The starting design is a nanobody modelled against a largely helical face of a DUF4375 domain-containing protein from Paenibacillus. All structures and outcomes described here are computational predictions, and none has been checked by experiment.

Target sequence: MLTKIKEEELMYDNIAWICIMPFILKIQGKSMETKFDLYWKLNDGQRGLYMFYSYHNHTKSIFEFFWFAFYFMSEVRSWIGLKNGMSFFNEPEIINIYEELETLIESKYKSVDGTWLKASPSDIEKDKELFVSVNKLYIRYNTQVPHTIKEMNSYIRNHKEEFIEFE

Starting nanobody: QVQLVESGGGLVQAGDSLRLSCAASGRTFDLYIMGWFRQAPGKERERVASIFIRSGRTDYADSVKGRFTISRDNAKRTLYLQMNTLKPEDTAVYYCAAIDDDWRQYWGQGTQVTVSS

Predicted starting complex, target first:
């Protein structure tokens, strides 16, 4: 499954989003079954883009960055897929951020028997130590993301046949 | 953590039936979806059929609807693909695949199906 684009779009700074947006939008509000079915029909690069933007689109505030990480770890269980996607693109620094965030969230919300405690976005307002730790990661994340997107854009431009068809 | 091994491929004539099997071992209780993919020489790998482990819901590629049936024996941890009314266009290497609850993918080694006219 390839995304149809105009030739000028290939050099847009958001080409990585353009490549995966049609697939993400198709599954908005759909069941997890529909999401899994789409995900495995994608190729490895497309799956990496899918995972990256599925989380990244929910990081417009520190509250979302924290809570959606918890949600993707505990409910959707896609955090491993997110890290594997960035491994495909050879992006170790963002993987390190994901791993540190995972360790932090597991230490506070995952019991020894593997069950998850409840978290809310407001938890970081009530727990100063948690806020400081999450905020350090959020700053690193926002600094790193533009570099990761540039690398994914470069990969797409060098492997066009894996992502795009020209209109 | 999950190993998939296909069997049942072979050489058959157009109109014949074959049944593919995929033995799953390891942590198979974590599987969310299983399916069959195929790849003909010089073509991209395509999904043939899938089954959701919990709901039992199935989905098929248009090219095989009404001819192929995916099923699973939960007790034996075995996935099946019943292929009826085979056509030369069905000639491919068939792969068993699965995704677990953590979005990890598992693939078998493939089994060759050849349909002569």
């Amino acid at each position: 499954m390839l995304t149809k684009i105009k030739e000028e779009e290939l050099m847009y700074d958001n080409i990585a989003w353009i490549c995966i947006m049609p697939f993400i939008l198709k599954i908005q509000g759909k069941s997890m079954e529909t999401k899994f079915d789409l995900y495995w029909k994608l190729n490895d690069g497309q799956r990496g883009l899918y995972m990256f933007y599925s989380y990244h689109n929910h990081t417009k505030s520190i509250f979302e960055f924290f809570w959606f990480a918890f949600y993707f770890m505990s409910e959707v269980r896609s955090w491993i897929g997110l890290k594997n996607g960035m491994s495909f693109f050879n992006e170790p620094e963002i993987i390190n951020i994901y791993e540190e965030l995972e360790t932090l969230i597991e230490s506070k919300y995952k019991s020894v028997d593997g069950t998850w405690l409840k978290a809310s976005p407001s938890d970081i307002e009530k727990d100063k130590e948690l806020f400081v730790s999450v905020n350090k990661l959020y700053i690193r994340y926002n600094t790193q993301v533009p570099h990761t997107i540039k690398e994914m854009n470069s990969y797409i431009r060098n492997h066009k046949e894996e992502f795009i068809e020209f209109e | 953590q999950v190993q998939l091994v296909e069997s049942g491929g072979g050489l058959v004539q157009a109109g014949d039936s074959l049944r593919l099997s995929c033995a799953a071992s390891g942590r198979t209780f974590d599987l969310y979806i299983m399916g069959w993919f195929r790849q003909a020489p010089g073509k991209e790998r395509e999904r043939v059929a899938s089954i959701f482990i919990r709901s039992g819901r199935t989905d098929y590629a248009d090219s095989v609807k009404g001819r192929f049936t995916i099923s699973r024996d939960n007790a034996k941890r075995t996935l099946y693909l019943q292929m009826n009314t085979l056509k030369p266009e069905d000639t491919a290497v068939y792969y068993c695949a699965a995704i677990d609850d953590d979005w990890r993918q598992y693939w078998g080694q493939g089994t060759q199906v050849t349909v002569s006219s």

Residues are numbered sequentially along each chain, not by an antibody scheme. The binder's Ile33, Phe37, Ser50 and Ile99 gather around target Trp40, while Ser55 and Arg57 of CDR2 engage target Glu33. In CDR3, Trp103 lies among target side chains including Phe36, Tyr39 and Met51, and Asp102 pairs with target Arg77. Each round modifies the template, the best design so far.

## Round 1

Changing tyrosine 32 to tryptophan and aspartate 100 to leucine greatly reduces predicted binding. In the template, CDR1 Tyr32 rests against target Met32, Glu33 and Phe36, and CDR3 Asp100 grazes that phenylalanine. The variant cannot be placed reliably, so neither substitution can be singled out. Both are dropped.

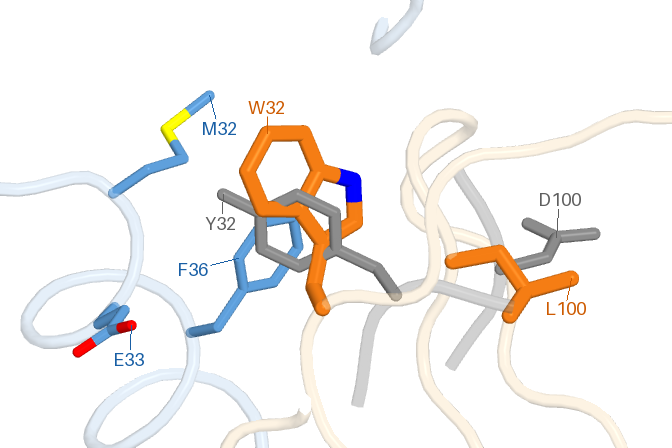
Tyrosine 32 to tryptophan and aspartate 100 to leucine near target Met32, Glu33 and Phe36, with old side chains gray, new ones orange and target residues blue. Here and below, any dashes link polar atoms that lie close in one sampled model; some don't hold up in repeat predictions, and the text doesn't count them.

## Round 2

Three CDR1 substitutions, tyrosine 32 to lysine, isoleucine 33 to arginine and methionine 34 to isoleucine, together score far below the template. No dependable binding arrangement emerges. Positive charges may be poorly suited to positions that previously touched target Phe36 and Trp40. The template stays.

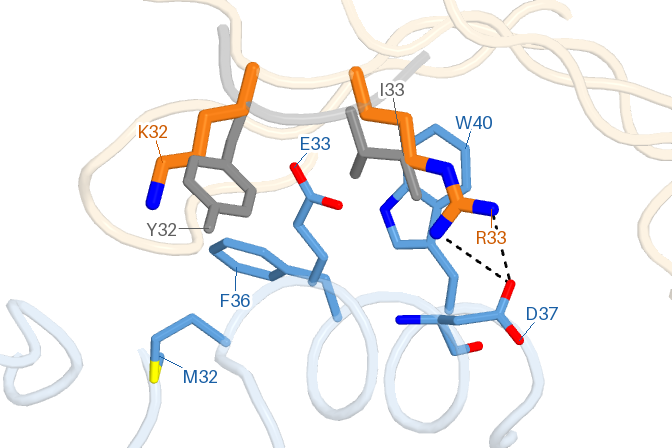
Isoleucine 33 to arginine and tyrosine 32 to lysine beside target Met32, Phe36 and Trp40.

## Round 3

Glycine 35 to proline is strongly disfavored by the calculation and is discarded. Binder Gly35 only brushes target Trp40, yet the variant has no credible docked position. Proline restricts the backbone and removes an amide hydrogen, which may distort the end of CDR1.

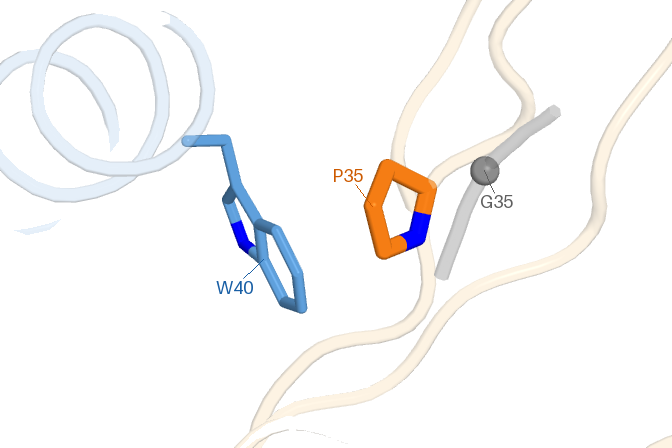
Glycine 35 to proline beside target Trp40.

## Round 4

Aspartate 102 to glutamate leaves predicted binding essentially unchanged. Either acid forms a salt bridge with target Arg77 and touches target Ile80, suggesting that this site tolerates both lengths. The starting design remains the template.

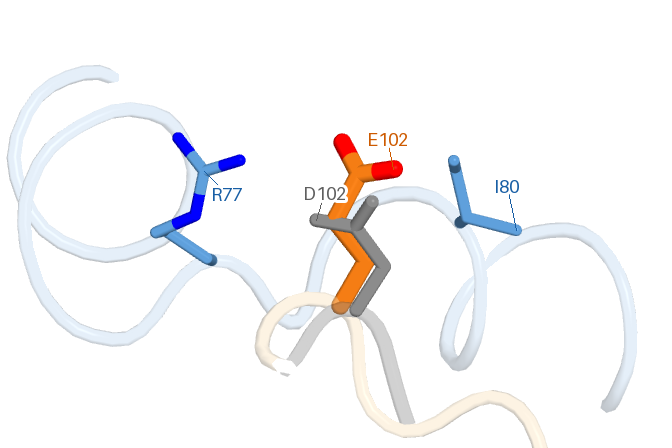
Aspartate 102 to glutamate with target Arg77 and Ile80.

## Round 5

Combining isoleucine 99 to leucine, aspartate 102 to glutamate and arginine 104 to glutamine improves predicted binding. Leu99 keeps the contacts with target Phe36 and Trp40 and adds Tyr39. Gln104 still lies against target Ile80 and gains a hydrogen bond to target Asn84, while Glu102 preserves the salt bridge. Since glutamate alone was neutral, the gain plausibly involves one or both of the other substitutions. All three enter the template.

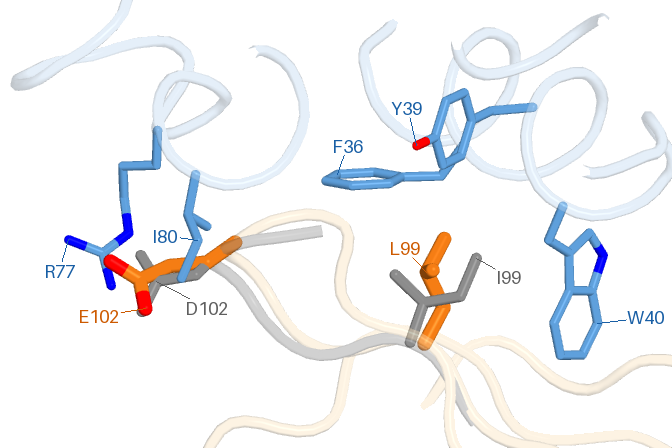
Isoleucine 99 to leucine and aspartate 102 to glutamate with target Phe36, Tyr39, Trp40 and Arg77.

## Round 6

With isoleucine 33 to leucine and serine 50 to isoleucine, the design ranks worse. Leu33 touches target Phe36 and Trp40, but Ile50 finds no lasting partner, whereas serine lay against that tryptophan. The lost contact may contribute, although several nearby interactions also shift. Neither substitution is kept.

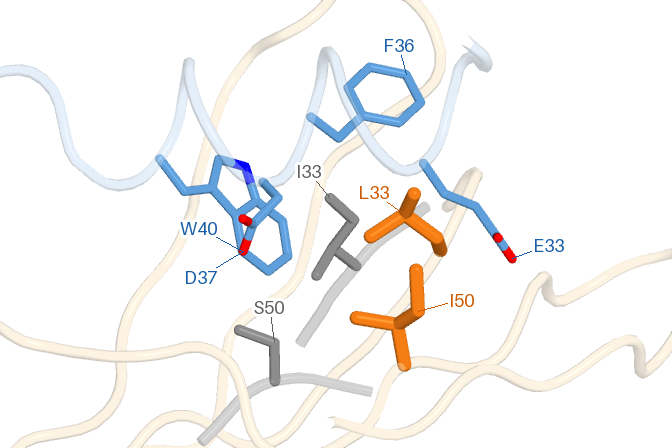
Isoleucine 33 to leucine and serine 50 to isoleucine near target Phe36, Asp37 and Trp40.

## Round 7

Isoleucine 33 to tryptophan is expected to reduce affinity sharply. The indole reaches target Phe36 and Asp37 as well as Trp40, while binder Tyr32 loses contact with target Glu33. Despite its wider reach, the ring may be too bulky for this central position. Ile33 stays.

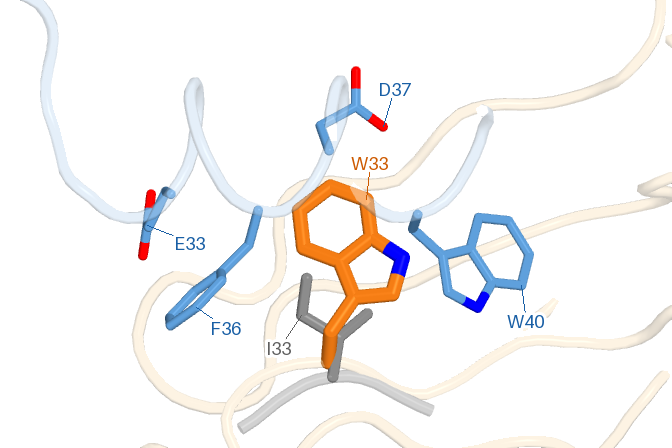
Isoleucine 33 to tryptophan with target Glu33, Phe36, Asp37 and Trp40.

## Round 8

The variant carrying arginine 57 to lysine, leucine 99 to phenylalanine and glutamate 102 to aspartate ranks far worse and is set aside. Its placement is uncertain. Aspartate was tolerated earlier, so likelier causes are crowding by Phe99 among the target's aromatic rings or a disrupted salt bridge to target Glu33.

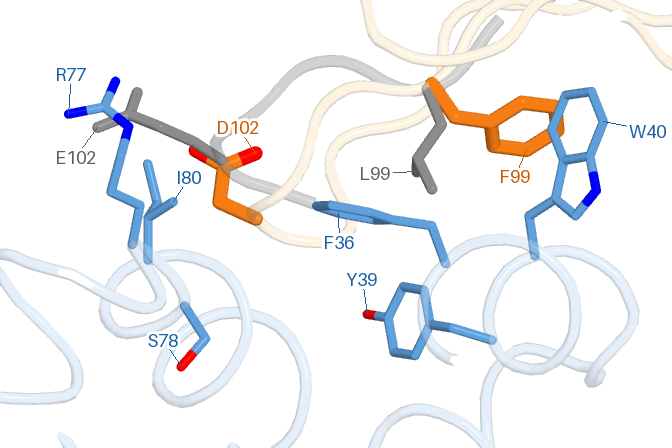
Glutamate 102 to aspartate and leucine 99 to phenylalanine, overlaid on the template's pose, near target Phe36, Tyr39, Trp40 and Arg77.

## Round 9

Aspartate 30 to serine with tyrosine 32 to valine scores far above the template, and both are carried forward. Neither residue at position 30 engages the target steadily. Val32 keeps only target Phe36 of tyrosine's partners, and binder Gln105 gains contact with target Trp40. A smaller hydrophobic side chain may let CDR1 settle better, but the contacts do not explain so large a gain.

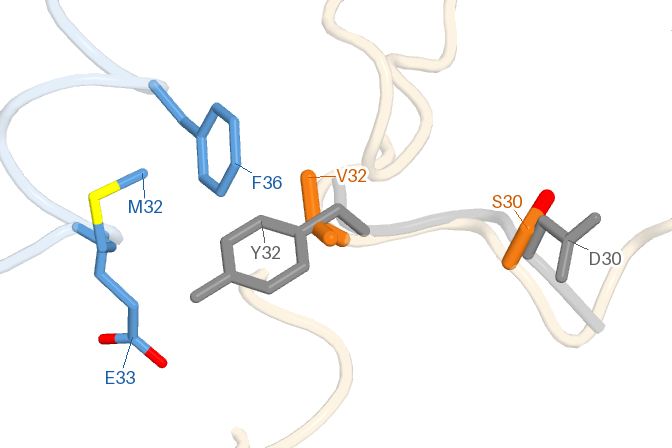
Tyrosine 32 to valine and aspartate 30 to serine with target Met32, Glu33 and Phe36.

## Round 10

After arginine 54 to lysine, the ranking is about the same. The arginine has no persistent target partner, and lysine merely skims target Glu33. A new backbone hydrogen bond between binder Ser55 and that glutamate brings no evident benefit, and the template stands.

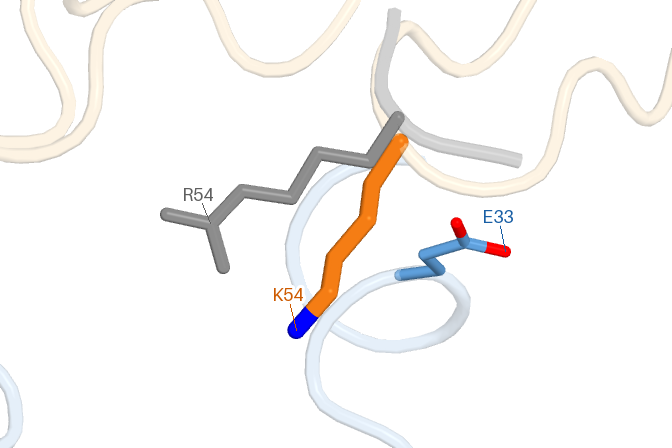
Arginine 54 to lysine near target Glu33.

## Round 11

The calculation disfavors alanine 98 to valine paired with aspartate 100 to methionine. Before and after, these CDR3 positions make only glancing contact with target Trp40 and Phe36, respectively. Binder Arg27 now approaches target Arg77, so charge repulsion is a possible cause. The pair is dropped.

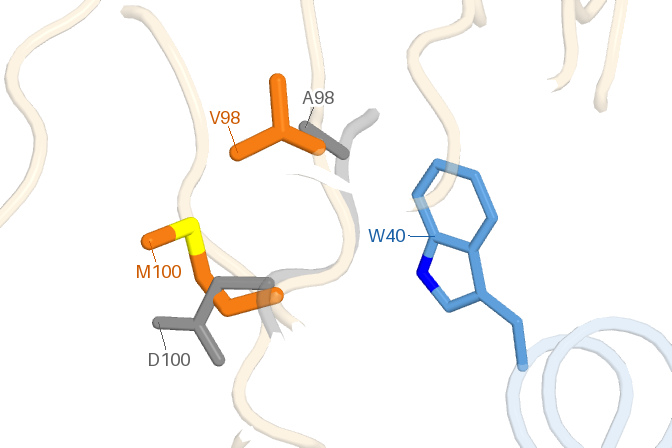
Alanine 98 to valine and aspartate 100 to methionine near target Trp40.

## Round 12

Serine 55 to proline, leucine 99 to isoleucine and glutamine 105 to leucine together score level with the template, which is retained. Pro55 gives up the hydrogen bond to target Glu33, while Ile99 keeps leucine's aromatic partners. Leu105 loses glutamine's hydrogen bond to target Arg47 but rests against target Tyr39, Trp40 and Arg47. Gains and losses may cancel.

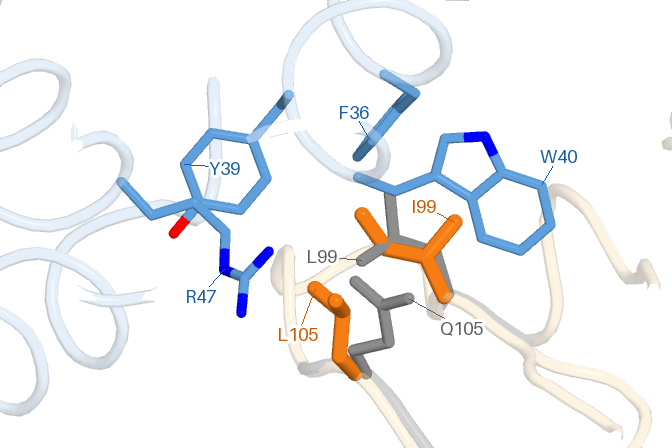
Leucine 99 to isoleucine and glutamine 105 to leucine with target Phe36, Tyr39, Trp40 and Arg47.

## Round 13

With phenylalanine 52 to lysine and leucine 99 to tryptophan, predicted binding falls steeply. Lys52 retains contact with target Glu33 and Asp37, but Trp99 exchanges target Phe36 for target Arg47, and binder Arg57 loses its salt bridge. The large ring may push the interface out of register, though its effect is not isolated. Both are rejected.

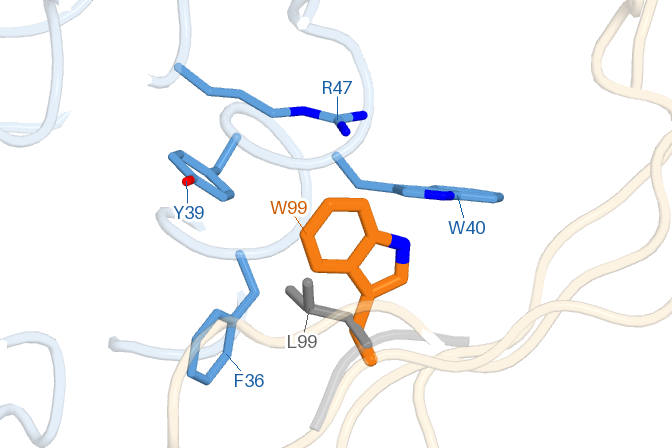
Leucine 99 to tryptophan with target Phe36, Tyr39, Trp40 and Arg47.

## Round 14

Serine 50 to arginine makes no appreciable difference to expected affinity and is not adopted. In the current template, serine lightly touches target Asp37 and Trp40. Arginine forms a salt bridge with that aspartate but also nears target Lys41, so repulsion may offset the attraction.

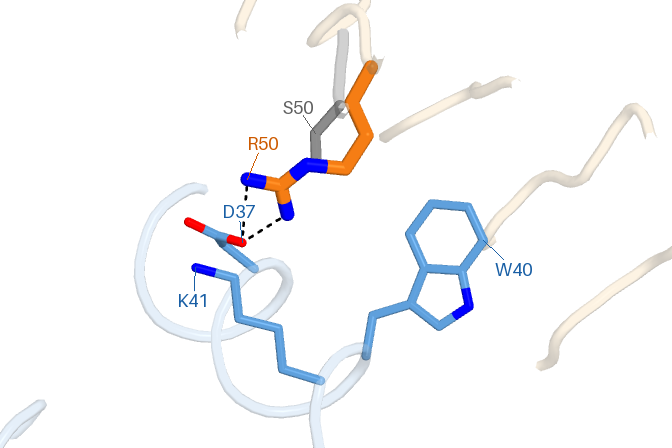
Serine 50 to arginine with target Asp37, Trp40 and Lys41.

## Round 15

Introducing arginine 57 to aspartate, leucine 99 to tyrosine and glutamate 102 to valine gives a design that ranks far worse, with no trustworthy model of the complex. The substitutions remove charges complementary to target Glu33 and Arg77 and add bulk beside target Trp40, any of which could be responsible. The template is unchanged.

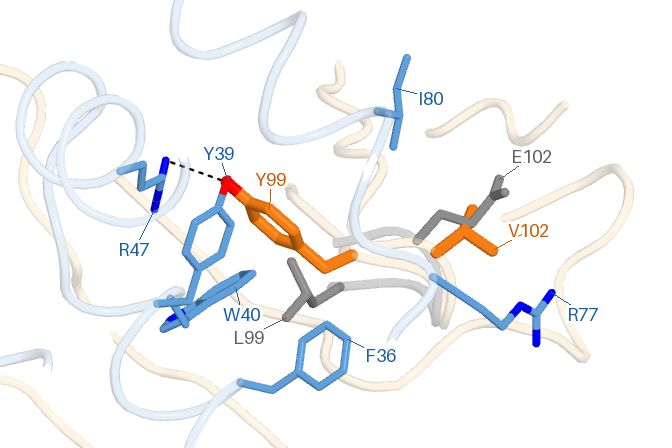
Leucine 99 to tyrosine and glutamate 102 to valine near target Phe36, Tyr39, Trp40 and Arg77.

## Round 16

On its own, glutamine 105 to leucine is expected to enhance affinity, and it joins the template. Leucine stays against target Trp40 and replaces the hydrogen bond to target Arg47 with packing. Binder Ser50 now hydrogen-bonds to that tryptophan, binder Ala97 touches it, and binder Asp59 pairs with target Lys41. A nonpolar neighbor appears to suit the indole, a benefit that the accompanying substitutions may have masked in round 12.

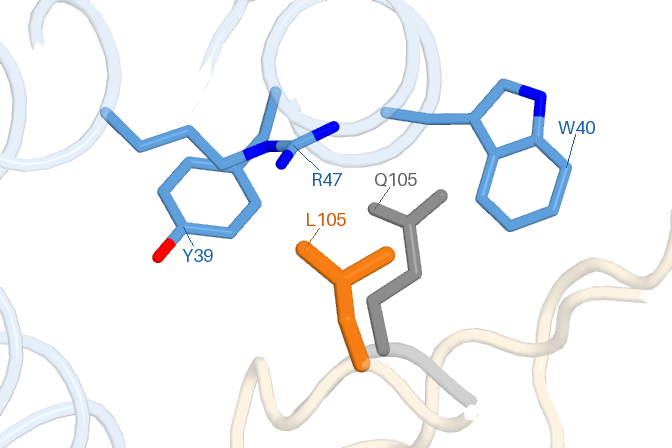
Glutamine 105 to leucine with target Tyr39, Trp40 and Arg47.

## The final design

The round 16 design is the best overall, ranking far above the start with a confidently predicted interface. It carries Ser30, Val32, Leu99, Glu102, Gln104 and Leu105.

Final nanobody: QVQLVESGGGLVQAGDSLRLSCAASGRTFSLVIMGWFRQAPGKERERVASIFIRSGRTDYADSVKGRFTISRDNAKRTLYLQMNTLKPEDTAVYYCAALDDEWQLYWGQGTQVTVSS

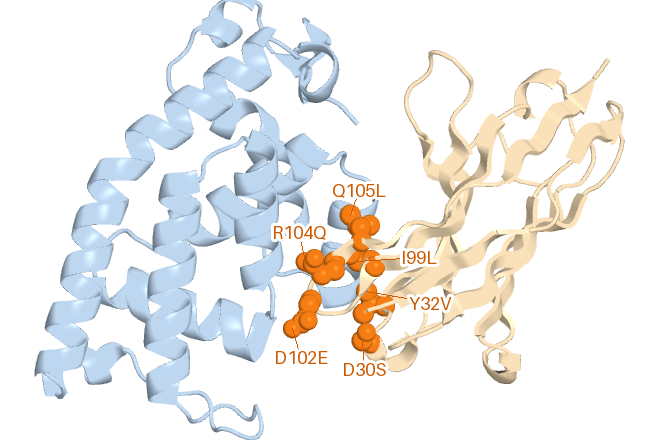
The final complex, with the target pale blue, the binder pale orange and side chains that differ from the start as orange spheres.

The predictions favor moderately sized aliphatic side chains at binder positions 32, 33, 99 and 105, covering the patch formed by target Phe36, Tyr39 and Trp40. Binder Trp103, which also hydrogen-bonds to the backbone of target Val76, looks like an anchor, although it is never varied. Around this core, the favored designs have complementary polar groups: Ser55 and Arg57 for target Glu33, Asp59 for target Lys41, acids at 101 and 102 for target Arg77, and Gln104 for target Asn84.

The calculations argue most directly against tryptophan at binder position 33 and proline at 35. Aromatic residues at 99, positive charges at 32 and 33, and hydrophobic residues at 100 also look best avoided, although each is tested only alongside other substitutions.